Mutating a minibinder against an acyl carrier protein

The target is an acyl carrier protein from Planctomycetota: MKNPLVIEQELLEFVSQNADYTGEMDKTVDLIDESILDSLLVTDLALFIESSYGVTLGVGDISPGKMRSVERIAQLVCTKLEKAAKAA

The starting minibinder, our first parent: GLVIRELAIDENGNVMTVEFEAAKKLSKEKIEEVIFEIIGELYVIQKEYNVRIPFRDENKGYKVKINAPKEVREKFKKVVEKILEEANQ

The two are predicted to dock like this:
Amino acid sequence: MKNPLVIEQELLEFVSQNADYTGEMDKTVDLIDESILDSLLVTDLALFIESSYGVTLGVGDISPGKMRSVERIAQLVCTKLEKAAKAA
Amino acid sequence: GLVIRELAIDENGNVMTVEFEAAKKLSKEKIEEVIFEIIGELYVIQKEYNVRIPFRDENKGYKVKINAPKEVREKFKKVVEKILEEANQ
């Protein structure tokens, strides 16, 4: 399984490059309170995650608790990867 | 609860403006849950129909502009109506 810290950094880079946000982005920034996440960014992020890590995201994965920060998005991805490894 | 209000469709019938209005006070957490359910369903629709449907939090409420075929607009309306009905229970 890919290193969780590397996954987190890759997700941070993706969000930093694609967000309309002028502050300094770090893994703890609240993406919901800062109005960074919208339908377009979430969709682009979900597609990036699916293509980059080979996991599937559904409606249940797109929730405030799982998407609130890059740190939490990384946890979601790692959980999906761990589940996929156990199913194999 | 929150309601869908269709405000405008352009003269070609391809754009739909929808405004959400809370009928009673909901917690910030509940509002966030509803908004992310809608975003999740928009992810599925955008992927399935290869369309882009912006949905953002606005000052006066939540607005979406749907520049998509009638089939996609009706599917979105159905999905959002269901989500809002559940939120109002």

All structures and effects here are computed, not measured, and real binding may differ.

What does K78E do to the binder? Prediction: binding is about the same, and the parent stays. The mutation reverses a charge in the binder's second helix, where neither lysine nor glutamate makes lasting contact with the target.

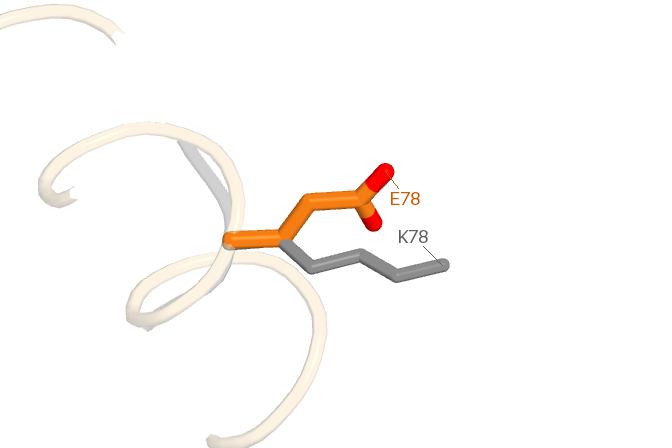
K78E, with no target residue near enough to draw; in close-ups the old side chain is gray, the new one orange and target residues blue. The close-ups each come from a single predicted structure, whose polar contacts are dashed; the text goes by what most predictions agree on, which may be fewer bonds.

How does V44L+F55W fare? Prediction: the mutant binds worse and is dropped. In the binder's first helix, L44 rests against target V59, which valine only grazed. In the third strand, W55 touches target S39 and keeps a hydrogen bond to it, but loses the backbone-to-backbone bond that F55 made. Binder Q46 also lets go of target T43. These losses may outweigh the added packing, though neither mutation can be blamed alone.

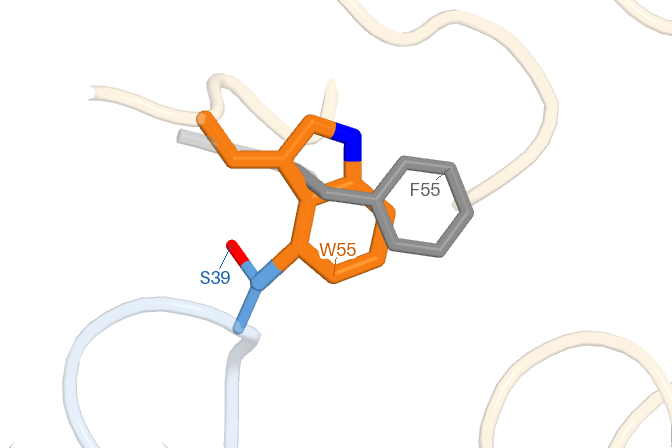
F55W beside target S39, with the old binder laid onto the new pose.

What happens with K60G? Prediction: binding improves, and this mutant becomes the parent. Position 60 lies in a binder loop and has no stable contact with the target before or after, so contacts do not explain the gain. Glycine may allow a loop shape that lysine finds harder to adopt.

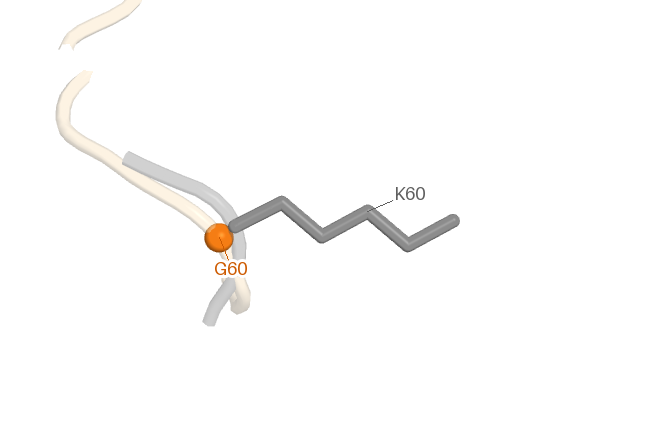
K60G, with no target residue near enough to draw.

Does E41Q change anything? Prediction: binding is essentially unchanged, so the parent is kept. Glutamate in the binder's first helix lies against target V59, while glutamine only brushes it. Neither that contact nor the negative charge seems to matter much.

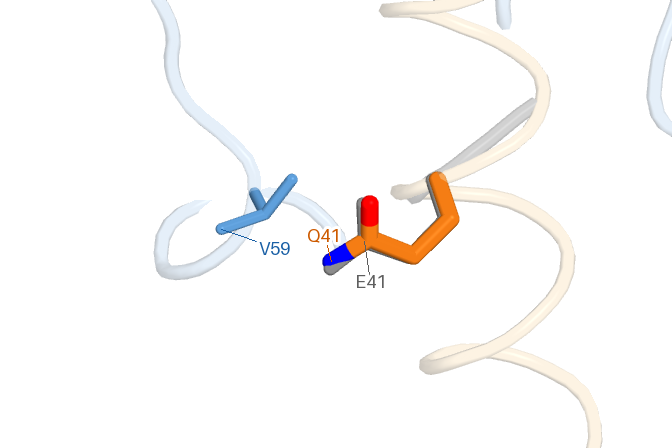
E41Q next to target V59.

What is the effect of E32D+G40A, both in the first helix? Prediction: the pair boosts binding and joins K60G in the new parent. The shorter D32 gives up contact with target I32 but still touches P64 and forms a salt bridge with R68, while remaining near the like charge of D33. A40 adds a methyl group that settles against target V59 and I62, which glycine hardly reached. Alanine also favors a helix more than glycine does. That makes G40A a plausible source of the gain, but the two mutations are not tested separately.

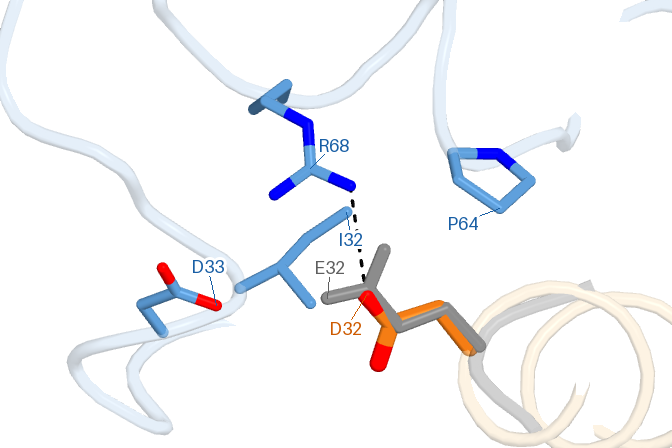
E32D among target I32, D33, P64 and R68.

How does the binder respond to P54L+F55I? Prediction: it binds far worse, and the parent stands. Leucine in the loop touches target L40, as proline did. I55 contacts target S39 but lacks the backbone-to-backbone bond, and the neighboring binder R56 loses its salt bridge to target D38. Removing a rigid proline and adding a side chain that branches near the backbone may together reshape this segment.

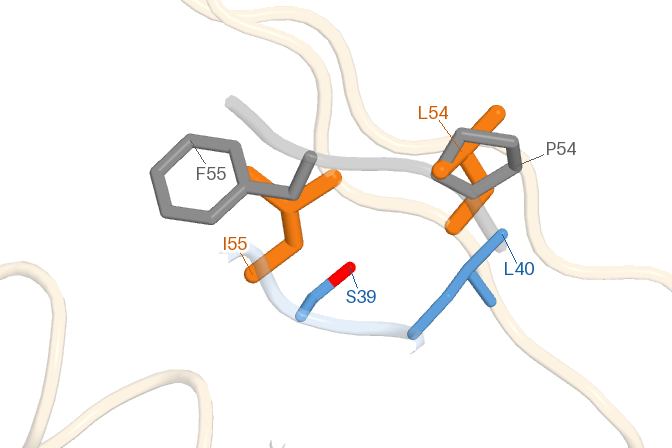
P54L and F55I with target S39 and L40.

And L7I+F55I? Prediction: binding is impaired, so neither mutation is kept. Position 7, in the binder's first strand, has no regular contact with the target in either form. I55 now touches target S39 without hydrogen bonding to it. Salt bridges from binder R56 to target D38 and from binder D32 to target R68 also disappear. The lost polar contacts suggest position 55 as the cause, though this pair cannot establish that.

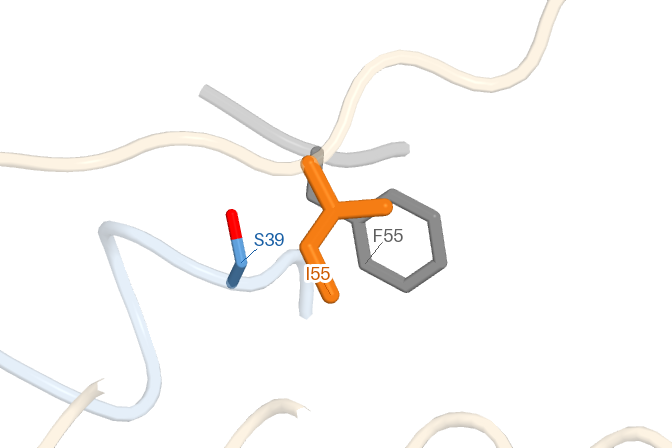
F55I beside target S39.

What follows from Q46R? Prediction: binding is greatly diminished, and the mutant is discarded. Glutamine in the first helix forms a hydrogen bond with target T43, whereas the longer arginine lies against target L47 instead. Binder K47 loses its own contact with that leucine, binder P54 leaves target L40, and the bridge from binder D32 to target R68 breaks. The site seems to need a neutral side chain of the right reach, even on a target rich in acidic residues.

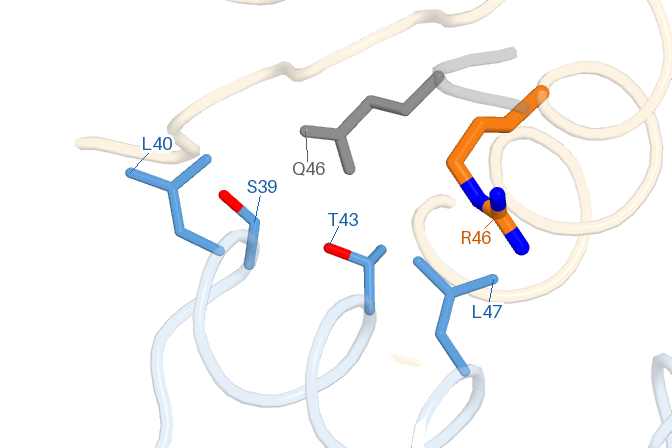
Q46R with target S39, L40, T43 and L47.

What does I39L+F55I bring? Prediction: the mutant binds much worse and is not carried forward. I39, in the first helix, fits against target S39 and V42, but leucine, branched at a different carbon, retains only S39. I55 again lacks the backbone-to-backbone bond with target S39. Either change could loosen the fit around this serine.

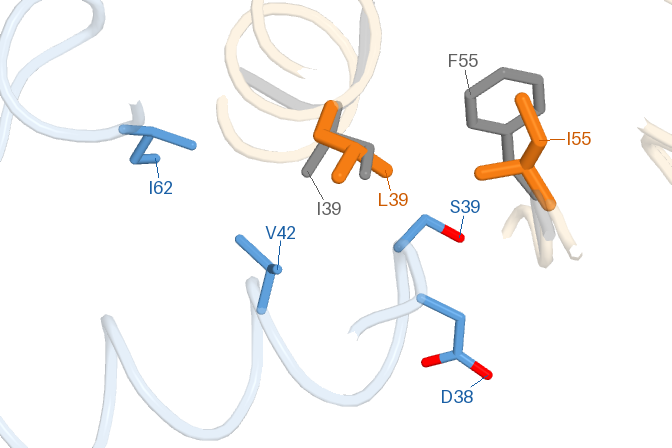
I39L and F55I with target D38, S39, V42 and I62.

How does E33G+Y43N turn out? Prediction: it severely impairs binding, leaving the parent in place. Both positions are in the first helix. Position 33 only skims target P64 either way, although glycine may weaken the helix. Y43 spreads its ring across target T43, A46, L47 and I62 and hydrogen bonds to E50. The small asparagine offers just a hydrogen bond to target T43, and the binder shifts on the target. Losing the ring is the likelier cause, but it is not isolated here.

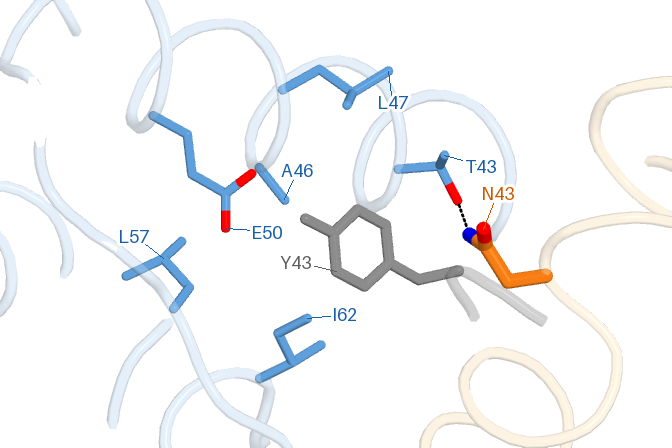
Y43N with target T43, A46, L47, E50, L57 and I62.

What about N14R, in the binder's second strand? Prediction: binding is worse, and asparagine stays. Neither side chain keeps up any contact with the target, so the interface offers no explanation.

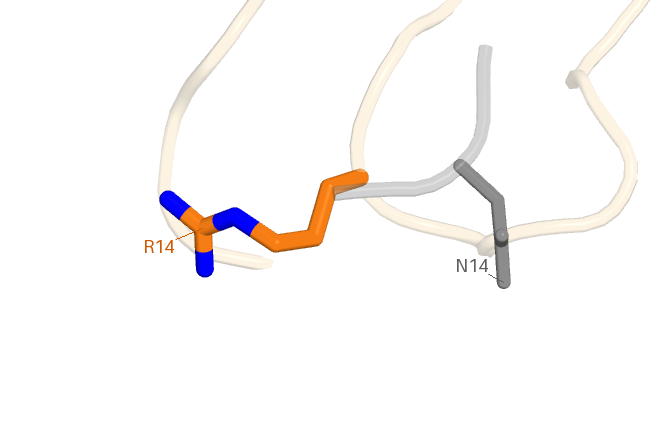
N14R, with the old binder laid onto the new pose and no target residue near enough to draw.

What does F55I do by itself? Prediction: it sharply diminishes binding and is rejected. The backbone-to-backbone bond with target S39 is lost, as is the salt bridge from binder R56 to target D38. This mutation alone could account for the earlier losses in mutants containing it, though the contacts do not show why the drop is smaller alongside L7I. Since tryptophan also lacks that backbone bond, phenylalanine probably helps hold the strand in position to make it.

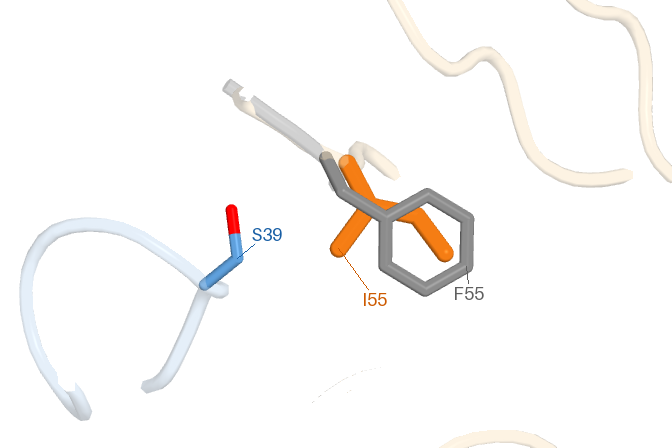
F55I on its own, beside target S39.

How does R52M affect the complex? Prediction: it impairs binding, so arginine is retained. Methionine in this binder loop preserves the contact with target L40 but cannot form arginine's salt bridge to target D44. The charged tip therefore appears to contribute something the nonpolar stem cannot supply.

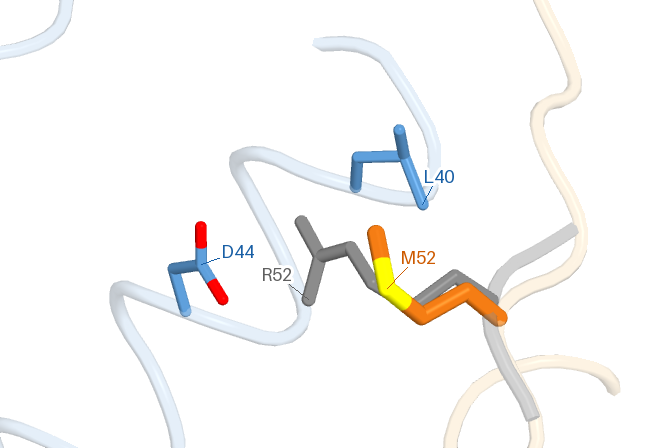
R52M with target L40 and D44.

What comes of D32S? Prediction: the mutant binds worse, and D32 remains. Serine still touches target P64 and removes the negative charge near target D33, but it forfeits the salt bridge with target R68. That attraction seems to be worth more than relief from the nearby repulsion.

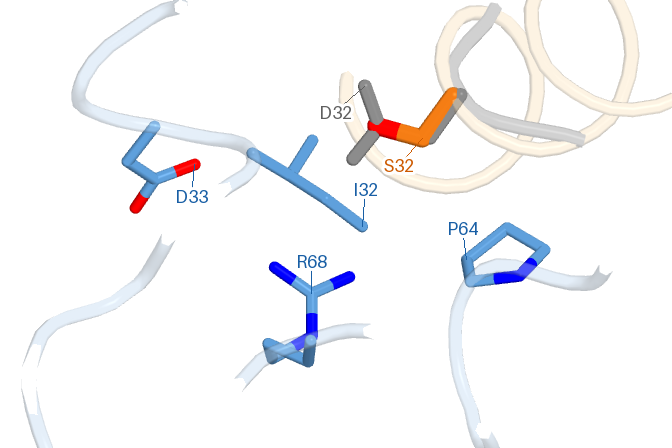
D32S among target I32, D33, P64 and R68.

How does F36M+Y43R, in the first helix, compare with the parent? Prediction: binding is diminished, and the pair is set aside. F36 nestles among target I32, L37, I62, S63, P64 and M67, and methionine reaches all of these except L37. R43 trades the tyrosine's broad contact and its bond to target E50 for a hydrogen bond to the backbone of target L57. Binder K47 also loses its salt bridge with target E50. Flexible chains seem to cover these largely nonpolar surfaces less well than rings do.

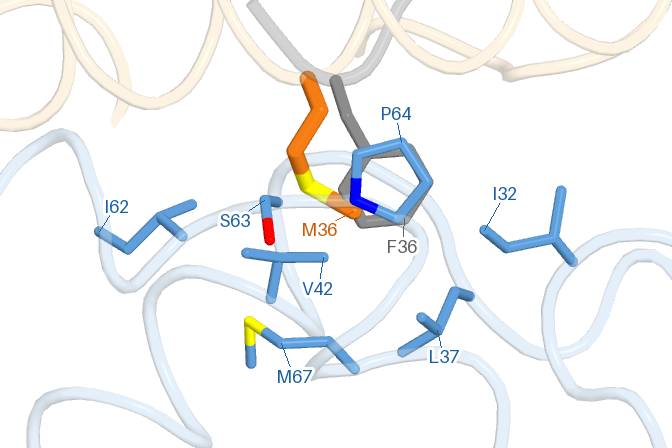
F36M among target I32, L37, V42, I62, S63, P64 and M67.

And F36L+Y43K? Prediction: this mutant binds far worse and is dropped. L36 keeps target I62, S63 and P64 but loses I32, L37 and M67, while K43 touches only target T43. The binder moves, and its K47 loses the bridge to target E50. Thinner coverage than in the previous mutant may explain the larger drop, though the share of each position is unknown.

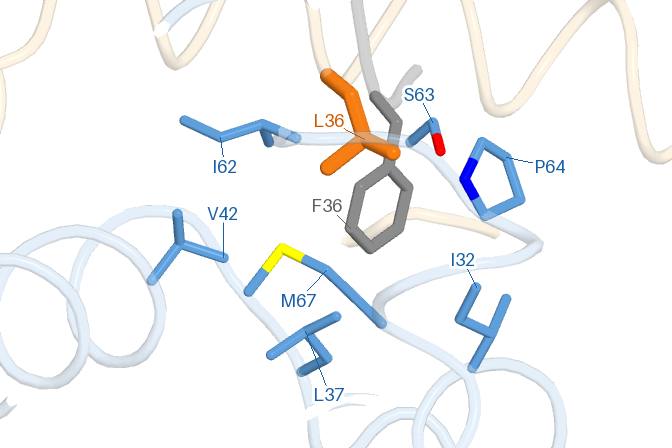
F36L among target I32, L37, V42, I62, S63, P64 and M67.

What is the result of K28R? Prediction: binding is much the same, and the parent is unchanged. Both lysine and arginine reach from the first helix to form a salt bridge with target D33, so either positive side chain appears to serve.

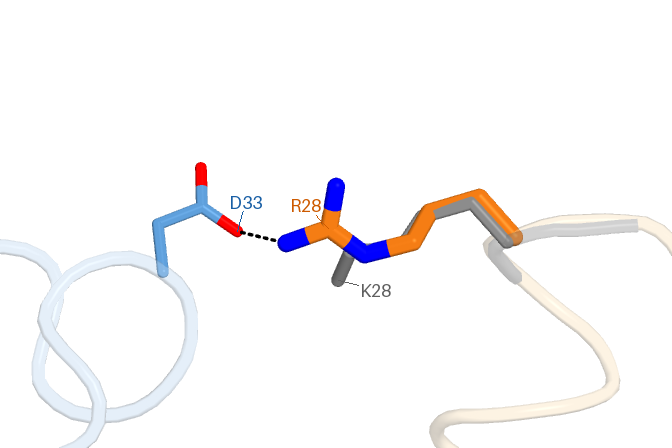
K28R opposite target D33.

The best design carries E32D+G40A+K60G and is predicted to bind better than the starting one: GLVIRELAIDENGNVMTVEFEAAKKLSKEKIDEVIFEIIAELYVIQKEYNVRIPFRDENGGYKVKINAPKEVREKFKKVVEKILEEANQ

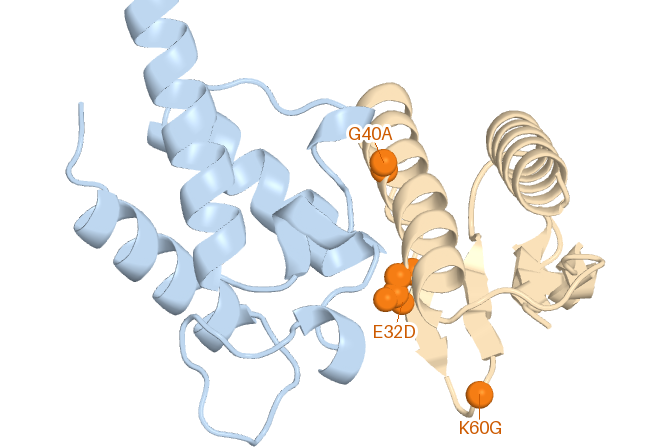
The final complex, with the target pale blue, the binder pale orange and the side chains that differ from the start as orange spheres.

For this target, the predictions favor a binder helix that covers its nonpolar surface closely. That means an aromatic F36 in the patch around target I32, L37, I62 and M67, and Y43 across target T43, A46 and L47 with its hydroxyl reaching E50. Binder I39 against target V42 and a small A40 against target V59 and I62 complete the fit. Support for these four positions comes from paired mutations.

Around that core, the predictions favor neutral Q46 bonding to target T43, and F55 with its backbone paired to target S39. They also favor an acid at binder position 32 facing target R68, R52 facing target D44, and lysine or arginine at 28 facing target D33. Binder K47 and R56 add salt bridges to target E50 and D38, though neither is mutated directly. Away from the interface, G60 and N14 are preferred for reasons the contacts do not reveal. The changes to avoid are replacing the rings at 36 and 43 with smaller or flexible chains, putting arginine at 46 or isoleucine at 55, and removing the charges at 32 and 52.